# A nanobody against 4-hydroxy-3-methylbut-2-enyl diphosphate reductase

The surface this nanobody covers has a hydrophobic patch where a helix lies against a sheet, with basic residues on one flank and, on the other, a loop running into an acidic helix. It belongs to 4-hydroxy-3-methylbut-2-enyl diphosphate reductase from Syntrophorhabdaceae, and the sequence used may be a single domain of the enzyme.

Target: MAKRVEAMVVVGGKNSSNTTKLYNTVKKIQPRSYHVETEDEVQPEWFTGLKRVGIAGGASTPDMIIDKVERRVNNF

Starting nanobody: QVQLVESGGGLVQPGRSLRLSCAASGYDIRLLDMAWYRQAPGKQRELVASIDILLNLNYADSVKGRFTISRDNGKNTVYLQMNSLKPEDTAVYYCNVYRRDYWGQGTQVTVSS

Backbone model:
């Protein structure tokens, strides 16, 4: 079937209840999930040996921040 | 990468129904915000309906009460049920990963007497 994502990065403010709810929902589906506010918080060791990392953003999270996180994940 | 394939379009008379399907591969749709857009000739592409990871639904005002977005996680597929079709619903319908640049090729819906 479809290849599975091996980790998820959820992007948005940590004081946002909607983003926290998103993170908790994503973590139930993919236990290897991390909640970050910006690309600077992304740690390379989270993805050692992984090939597929997914990105999700809260509704109020600017597309530019989501894009920056995606680029950082793809550049490891 | 996510690959999206739309199907279910066709020619129908006003007042009839169609169900569009968007089969996704390469990614679990439970982890995607999914949307349907449409584009009629000479018009800008417009959002029709969306379903996010939290199962929040949004609809364009022009389709509320007539169209329903849903998903089947077992088939990794998103649907657009279109009831009470009108000539103004004529368009190419696109499936999309919302806020990302992942689009299907589109399926034509034509509503004409």
């Amino acid at each position: 079937m479809a290849k599975r994502v091996e980790a998820m990065v959820v992007v948005g403010g940590k004081n946002s209840s909607n983003t926290t709810k998103l993170y908790n929902t994503v973590k139930k589906i993919q236990p290897r999930s991390y909640h970050v506010e910006t690309e600077d918080e992304v740690q390379p060791e989270w993805f050692t040996g992984l090939k597929r990392v997914g990105i999700a953003g809260g509704a109020s999270t600017p597309d530019m921040i989501i894009d920056k996180v995606e680029r950082r994940v793809n550049n490891f | 990468q996510v690959q999206l394939v739309e199907s279910g379009g066709g020619l129908v008379q006003p007042g009839r129904s169609l169900r569009l399907s968007c089969a996704a591969s390469g990614y679990d749709i439970r982890l995607l915000d999914m949307a349907w857009y449409r584009q009629a000739p000479g018009k800008q592409r417009e959002l029709v309906a969306s379903i996010d990871i939290l199962l929040n639904l949004n609809y364009a005002d022009s389709v509320k009460g007539r169209f329903t977005i849903s998903r089947d996680n077992g088939k990794n597929t998103v649907y657009l049920q279109m009831n009470s079709l009108k000539p103004e619903d004529t368009a190419v319908y696109y499936c999309n990963v919302y806020r990302r640049d992942y689009w299907g090729q589109g399926t034509q819906v034509t509503v004409s007497s």

Numbering runs sequentially along each chain and follows no antibody scheme. At the outset, the nanobody's CDR1 and CDR2 loops share the hydrophobic patch, while CDR3 reaches the acidic helix. Each step makes substitutions in the working design, the best-ranked nanobody up to that point. Every structure and every effect on binding here is computed, not measured.

## Step 1: I53K+L54K

I53K+L54K, in CDR2, is predicted to impair binding severely. In the working design, I53 rests on target L22 and V26, and L54 lies against target K21, L22 and T25. The variant cannot be placed reliably on the target. The lysines probably bring charge onto a greasy helix face, close to the target's own K21, though their effects cannot be separated.

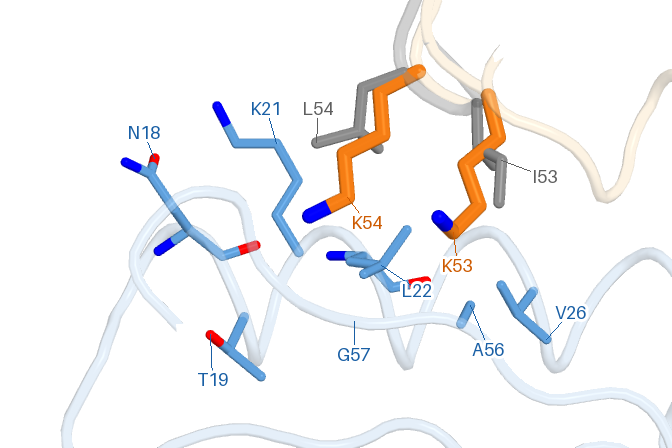
I53K+L54K overlaid on the earlier pose, with old side chains gray, new ones orange and target residues, including K21, L22 and V26, blue. Throughout, dashed lines are the polar contacts of just the one model drawn; only those that persist from model to model count as bonds in the text.

## Step 2: Y27M+L54I

The pair Y27M+L54I ranks worse. Y27 in CDR1 sits against target V5 and G54, and methionine swaps its flat ring for a flexible chain. Isoleucine keeps position 54 hydrophobic but branches closer to the backbone. Either change could spoil the fit, and the modelled pose is too uncertain to say which.

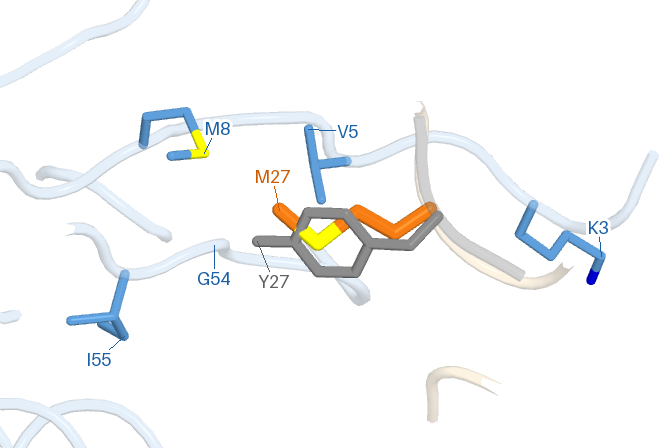
Y27M beside target V5, M8 and G54.

## Step 3: L54Y+R100H

L54Y+R100H brings a large predicted loss, and no convincing pose emerges. R100 in CDR3 forms salt bridges with target D67 and E70, which a shorter, mostly neutral histidine is unlikely to keep. Tyrosine may also be too bulky for the place L54 occupies on the target helix.

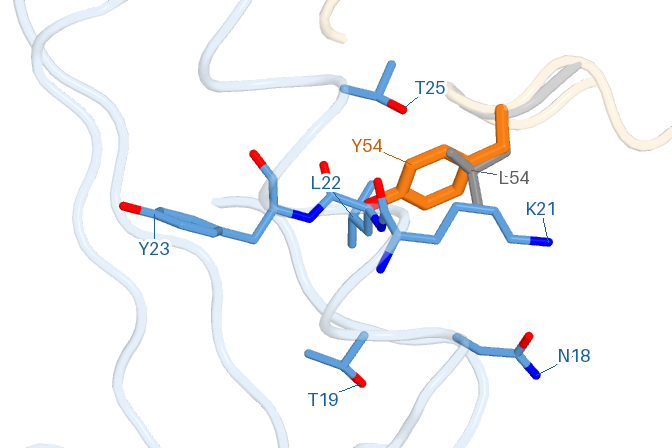
L54Y overlaid on the earlier pose, near target K21, L22 and T25.

## Step 4: R99T+R100N

Replacing both CDR3 arginines, R99T+R100N, is predicted to destabilize the complex greatly. R99 hydrogen-bonds to the backbone of target G58 and T61 and pairs with target D63. Together with R100, it matches the acidic helix in charge. Short neutral side chains presumably lack both the reach and the attraction, and the variant has no well-defined position.

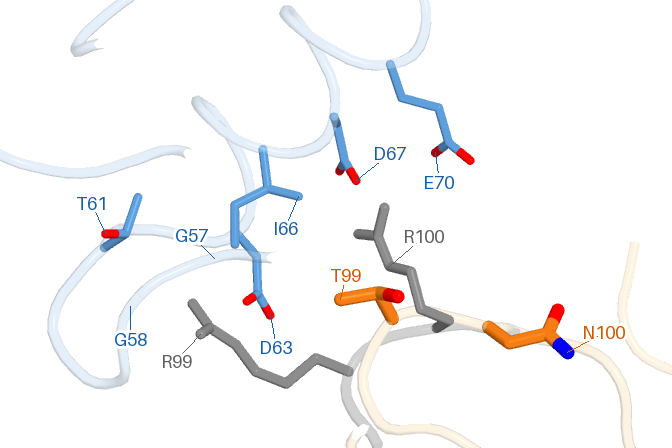
R99T+R100N overlaid on the earlier pose, with target G58, T61, D63, D67 and E70.

## Step 5: I53L

I53L alone ranks far worse. Leucine matches isoleucine in size and hydrophobicity, yet the packing against target L22 and V26 gives way to an uncertain pose. I take this to mean that shape matters here: the beta branch may fit the helix face or help hold CDR2 in position.

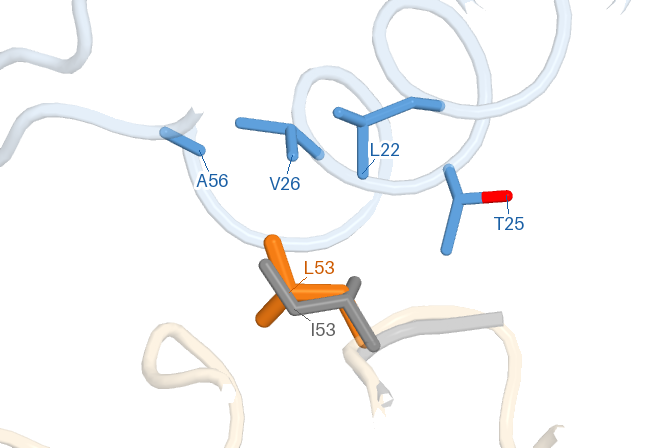
I53L next to target L22, T25, V26 and A56.

## Step 6: R99M

R99M is predicted to weaken binding sharply. Methionine keeps a long side chain but loses the guanidinium group suited to target D63 and the backbone of target G58 and T61. No dependable pose remains even with R100 intact, which suggests that the polar contacts of R99 matter in their own right.

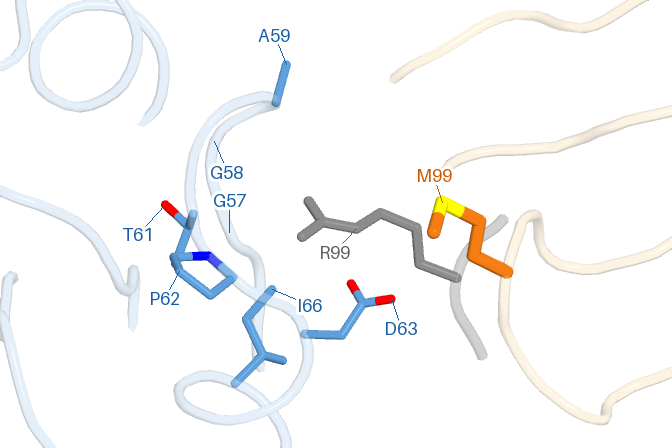
R99M among target G58, T61 and D63.

## Step 7: G26Y

G26Y, in CDR1, is predicted to improve binding. The glycine only grazes target A2 and K3, whereas the tyrosine lies against target R52. Aromatic rings pack well with arginine, and the gain plausibly comes from covering more of the basic flank. Y26 joins the working design.

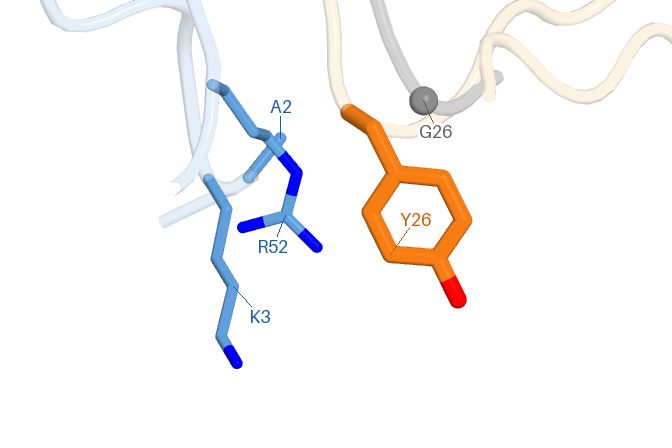
G26Y with target A2, K3 and R52.

## Step 8: R30Y+R99W

With R30Y+R99W, the predicted loss is large. R30 in CDR1 leans on target I29, and the variant is too poorly placed to show whether tyrosine does likewise. Tryptophan cannot replace the salt bridge from R99 to target D63. That could be explanation enough, given step 6, but R30Y is not tested alone.

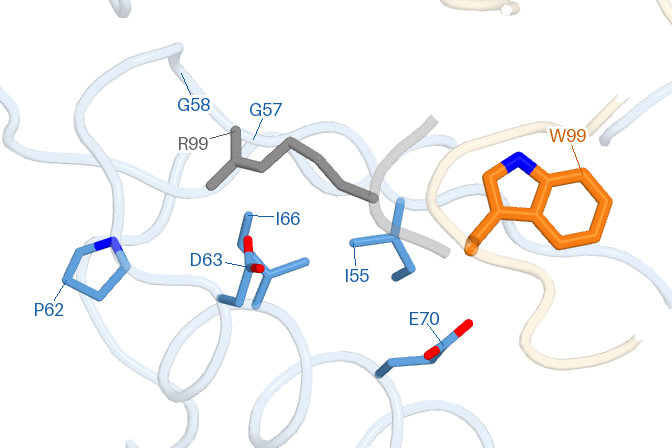
R99W overlaid on the earlier pose, near target G58, P62, D63 and I66.

## Step 9: R99E

The charge reversal R99E is predicted to impair binding heavily, and it yields no credible pose. In the old orientation, a carboxylate would face target D63 and have no hydrogen to donate to the neighbouring target backbone. Repulsion probably adds to the lost bonds.

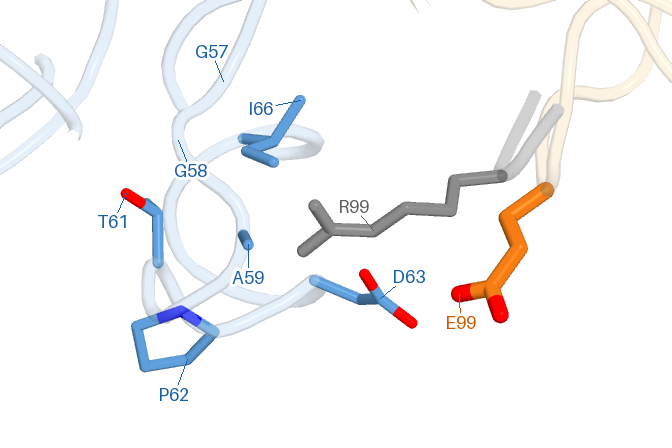
R99E beside target G58, T61 and D63.

## Step 10: Y27H+R30N

Y27H+R30N gives a predicted gain. Y27 by now rests only on target V5, while the smaller histidine fits against target V5, M8 and G54. N30 keeps the contact with target I29 and removes a positive charge that lay near target R4 in the starting model.

Nearby, Y26 gains packing and a backbone-to-backbone hydrogen bond with target K3, and D28 settles against target R4. CDR1 appears to seat more closely as a whole, though neither substitution can be credited alone. Both are carried forward.

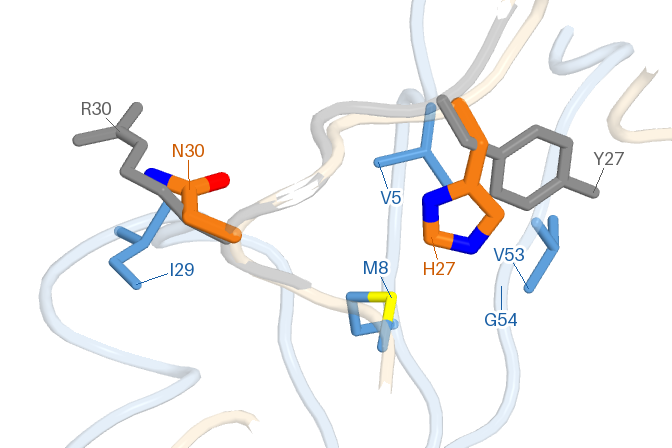
Y27H+R30N with target V5, M8, I29 and G54.

## Step 11: N56D

N56D leaves predicted binding essentially unchanged. Neither side chain at this CDR2 position makes a lasting contact with the target, which may be why the new charge is tolerated. The hydrogen bond from binder D28 to the backbone of target V5 disappears without evident cost. The working design keeps N56.

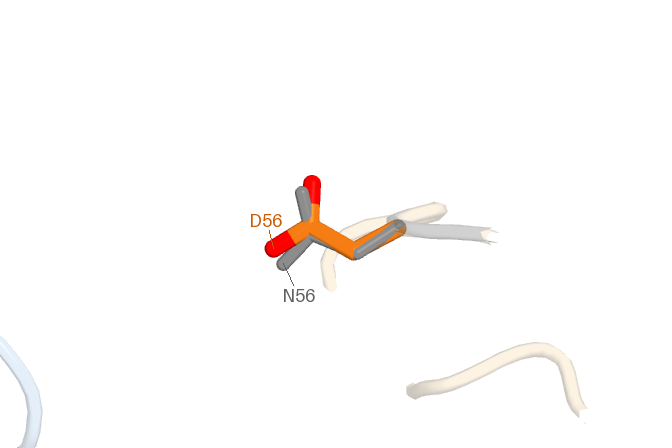
N56D, with no target residue near enough to draw.

## Step 12: R100N

On its own, R100N is predicted to destabilize the complex severely. The salt bridges to target D67 and E70 call for a long, positive side chain, and asparagine is short and neutral. The pose becomes unreliable although R99 remains, so neither arginine seems able to cover for the other.

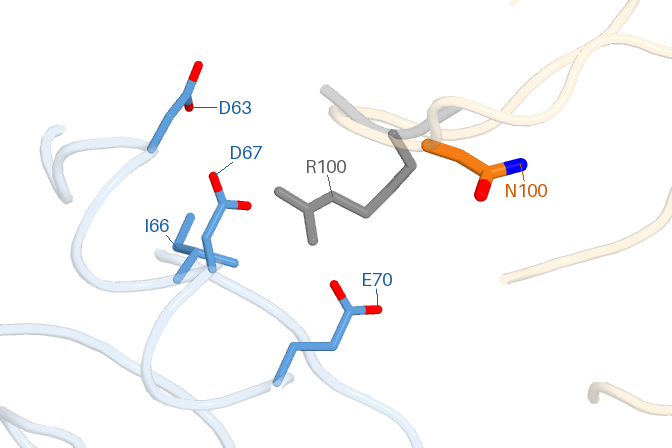
R100N overlaid on the earlier pose, by target D63, I66, D67 and E70.

## Step 13: D28W

D28W ranks far worse. In CDR1, D28 nestles against target R4 and V5, forming a salt bridge with the former and a hydrogen bond to the backbone of the latter. Tryptophan removes the charge and probably crowds this close approach, and the variant finds no clear place on the target.

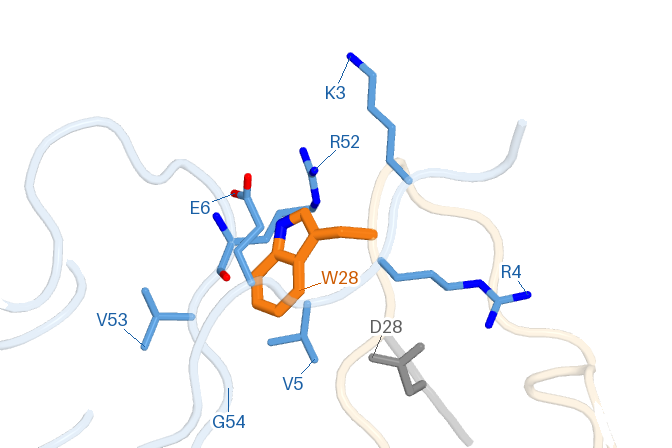
D28W overlaid on the earlier pose, near target K3, R4 and V5.

## Step 14: L31V+L54H

A large predicted loss follows from L31V+L54H. L31 in CDR1 spans target M8, V26 and I29, where sheet and helix meet, and valine may fall short of them. Histidine puts a polar ring where L54 meets the helix around target L22. With no trustworthy pose, the blame cannot be divided.

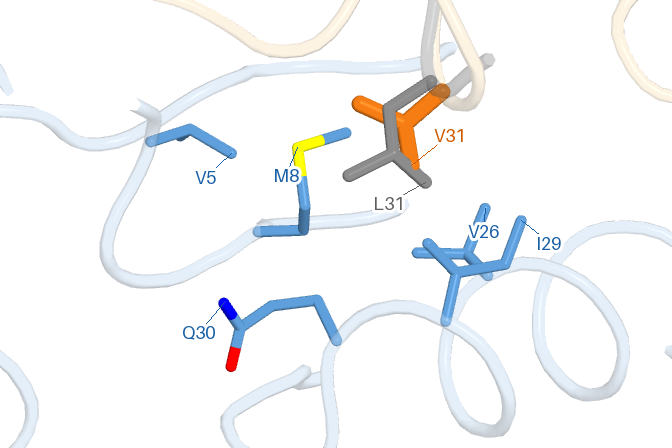
L31V overlaid on the earlier pose, with target M8, V26 and I29.

## Step 15: D28K+R99H

D28K+R99H is predicted to weaken binding greatly, leaving the nanobody's placement in doubt. Lysine would set a positive charge beside target R4, while histidine would probably give up the pairing with target D63. Charge matching likely suffers on both flanks at once.

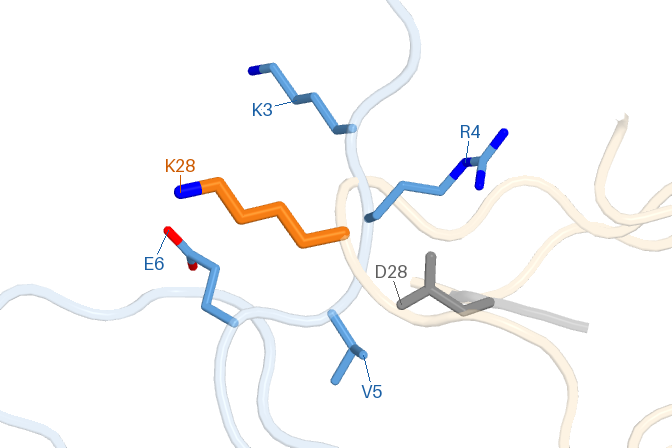
D28K overlaid on the earlier pose, beside target K3, R4, V5 and E6.

## Step 16: L57I+D101N

L57I+D101N is predicted to strengthen binding. Neither position 57 in CDR2 nor position 101 in CDR3 touches the target consistently, before or after, so the contacts do not explain the result. Removing a negative charge beside the arginines might suit the acidic helix, but that is conjecture. Both substitutions enter the working design.

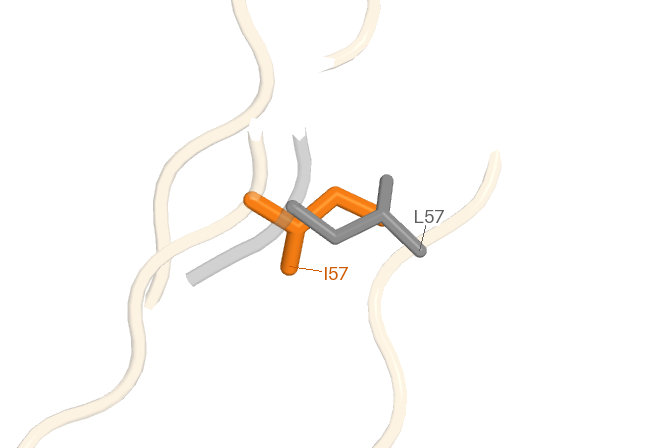
L57I, with no target residue within drawing distance.

## Step 17: D33L+I53L

The combination D33L+I53L ranks far worse and has no settled pose. D33 in CDR1 merely brushes target G57, whereas I53 presses on target L22 and V26. Since I53L alone produces a large predicted loss in step 5, this says little about D33L.

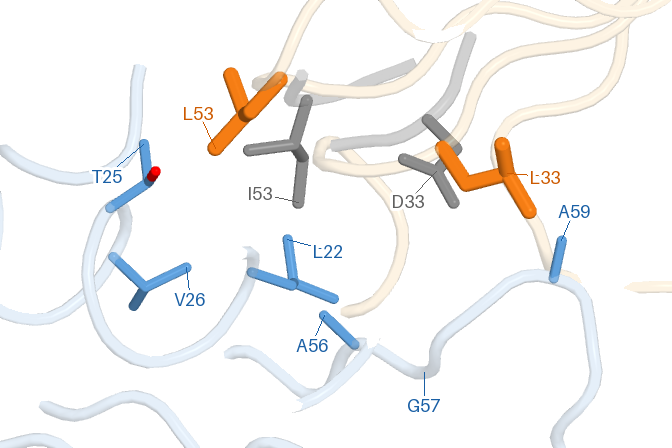
D33L+I53L near target L22, V26, A56 and G57.

## The final design and what the target wants

The best design is the one from step 16, carrying G26Y+Y27H+R30N+L57I+D101N. It ranks far better than the starting nanobody, and its interface is predicted with confidence.

Final nanobody: QVQLVESGGGLVQPGRSLRLSCAASYHDINLLDMAWYRQAPGKQRELVASIDILLNINYADSVKGRFTISRDNGKNTVYLQMNSLKPEDTAVYYCNVYRRNYWGQGTQVTVSS

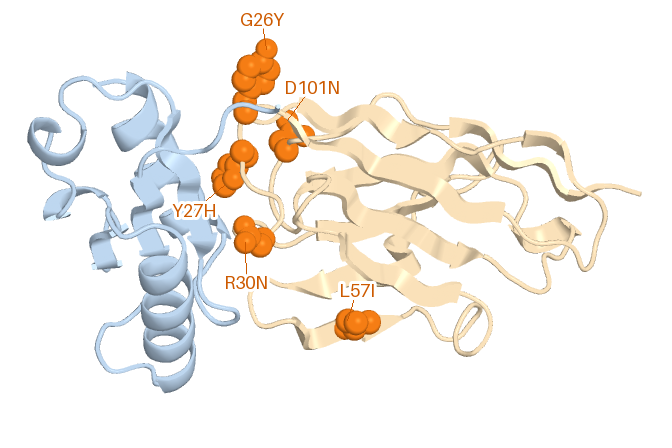
The whole final complex, with the target pale blue, the binder pale orange and side chains that differ from the start as orange spheres.

On the acidic flank, the predictions favor arginine at both binder positions 99 and 100. R99 engages target D63 and the preceding loop's backbone, while R100 pairs with target D67 and E70 and lies against target I66. Binder Y102 adds packing and a hydrogen bond to target E70.

On the hydrophobic patch, they favor aliphatic side chains of particular shape: binder L31, I53 and L54, covering target M8, L22, T25, V26 and I29. The evidence is firmest for I53, since the leucines are changed only alongside other residues.

Toward the basic flank, the preferred CDR1 has tyrosine at 26 against target K3 and R52, histidine at 27 together with asparagine at 30, and a small acidic residue at 28. In the final model D28 shows only packing with target R4 and V5, so its size may matter as much as its charge.

The predictions argue against replacing either CDR3 arginine, putting charge on the hydrophobic patch, shifting the branch at position 53 or adding bulk at 28. They favor keeping those anchors and refining the residues around them.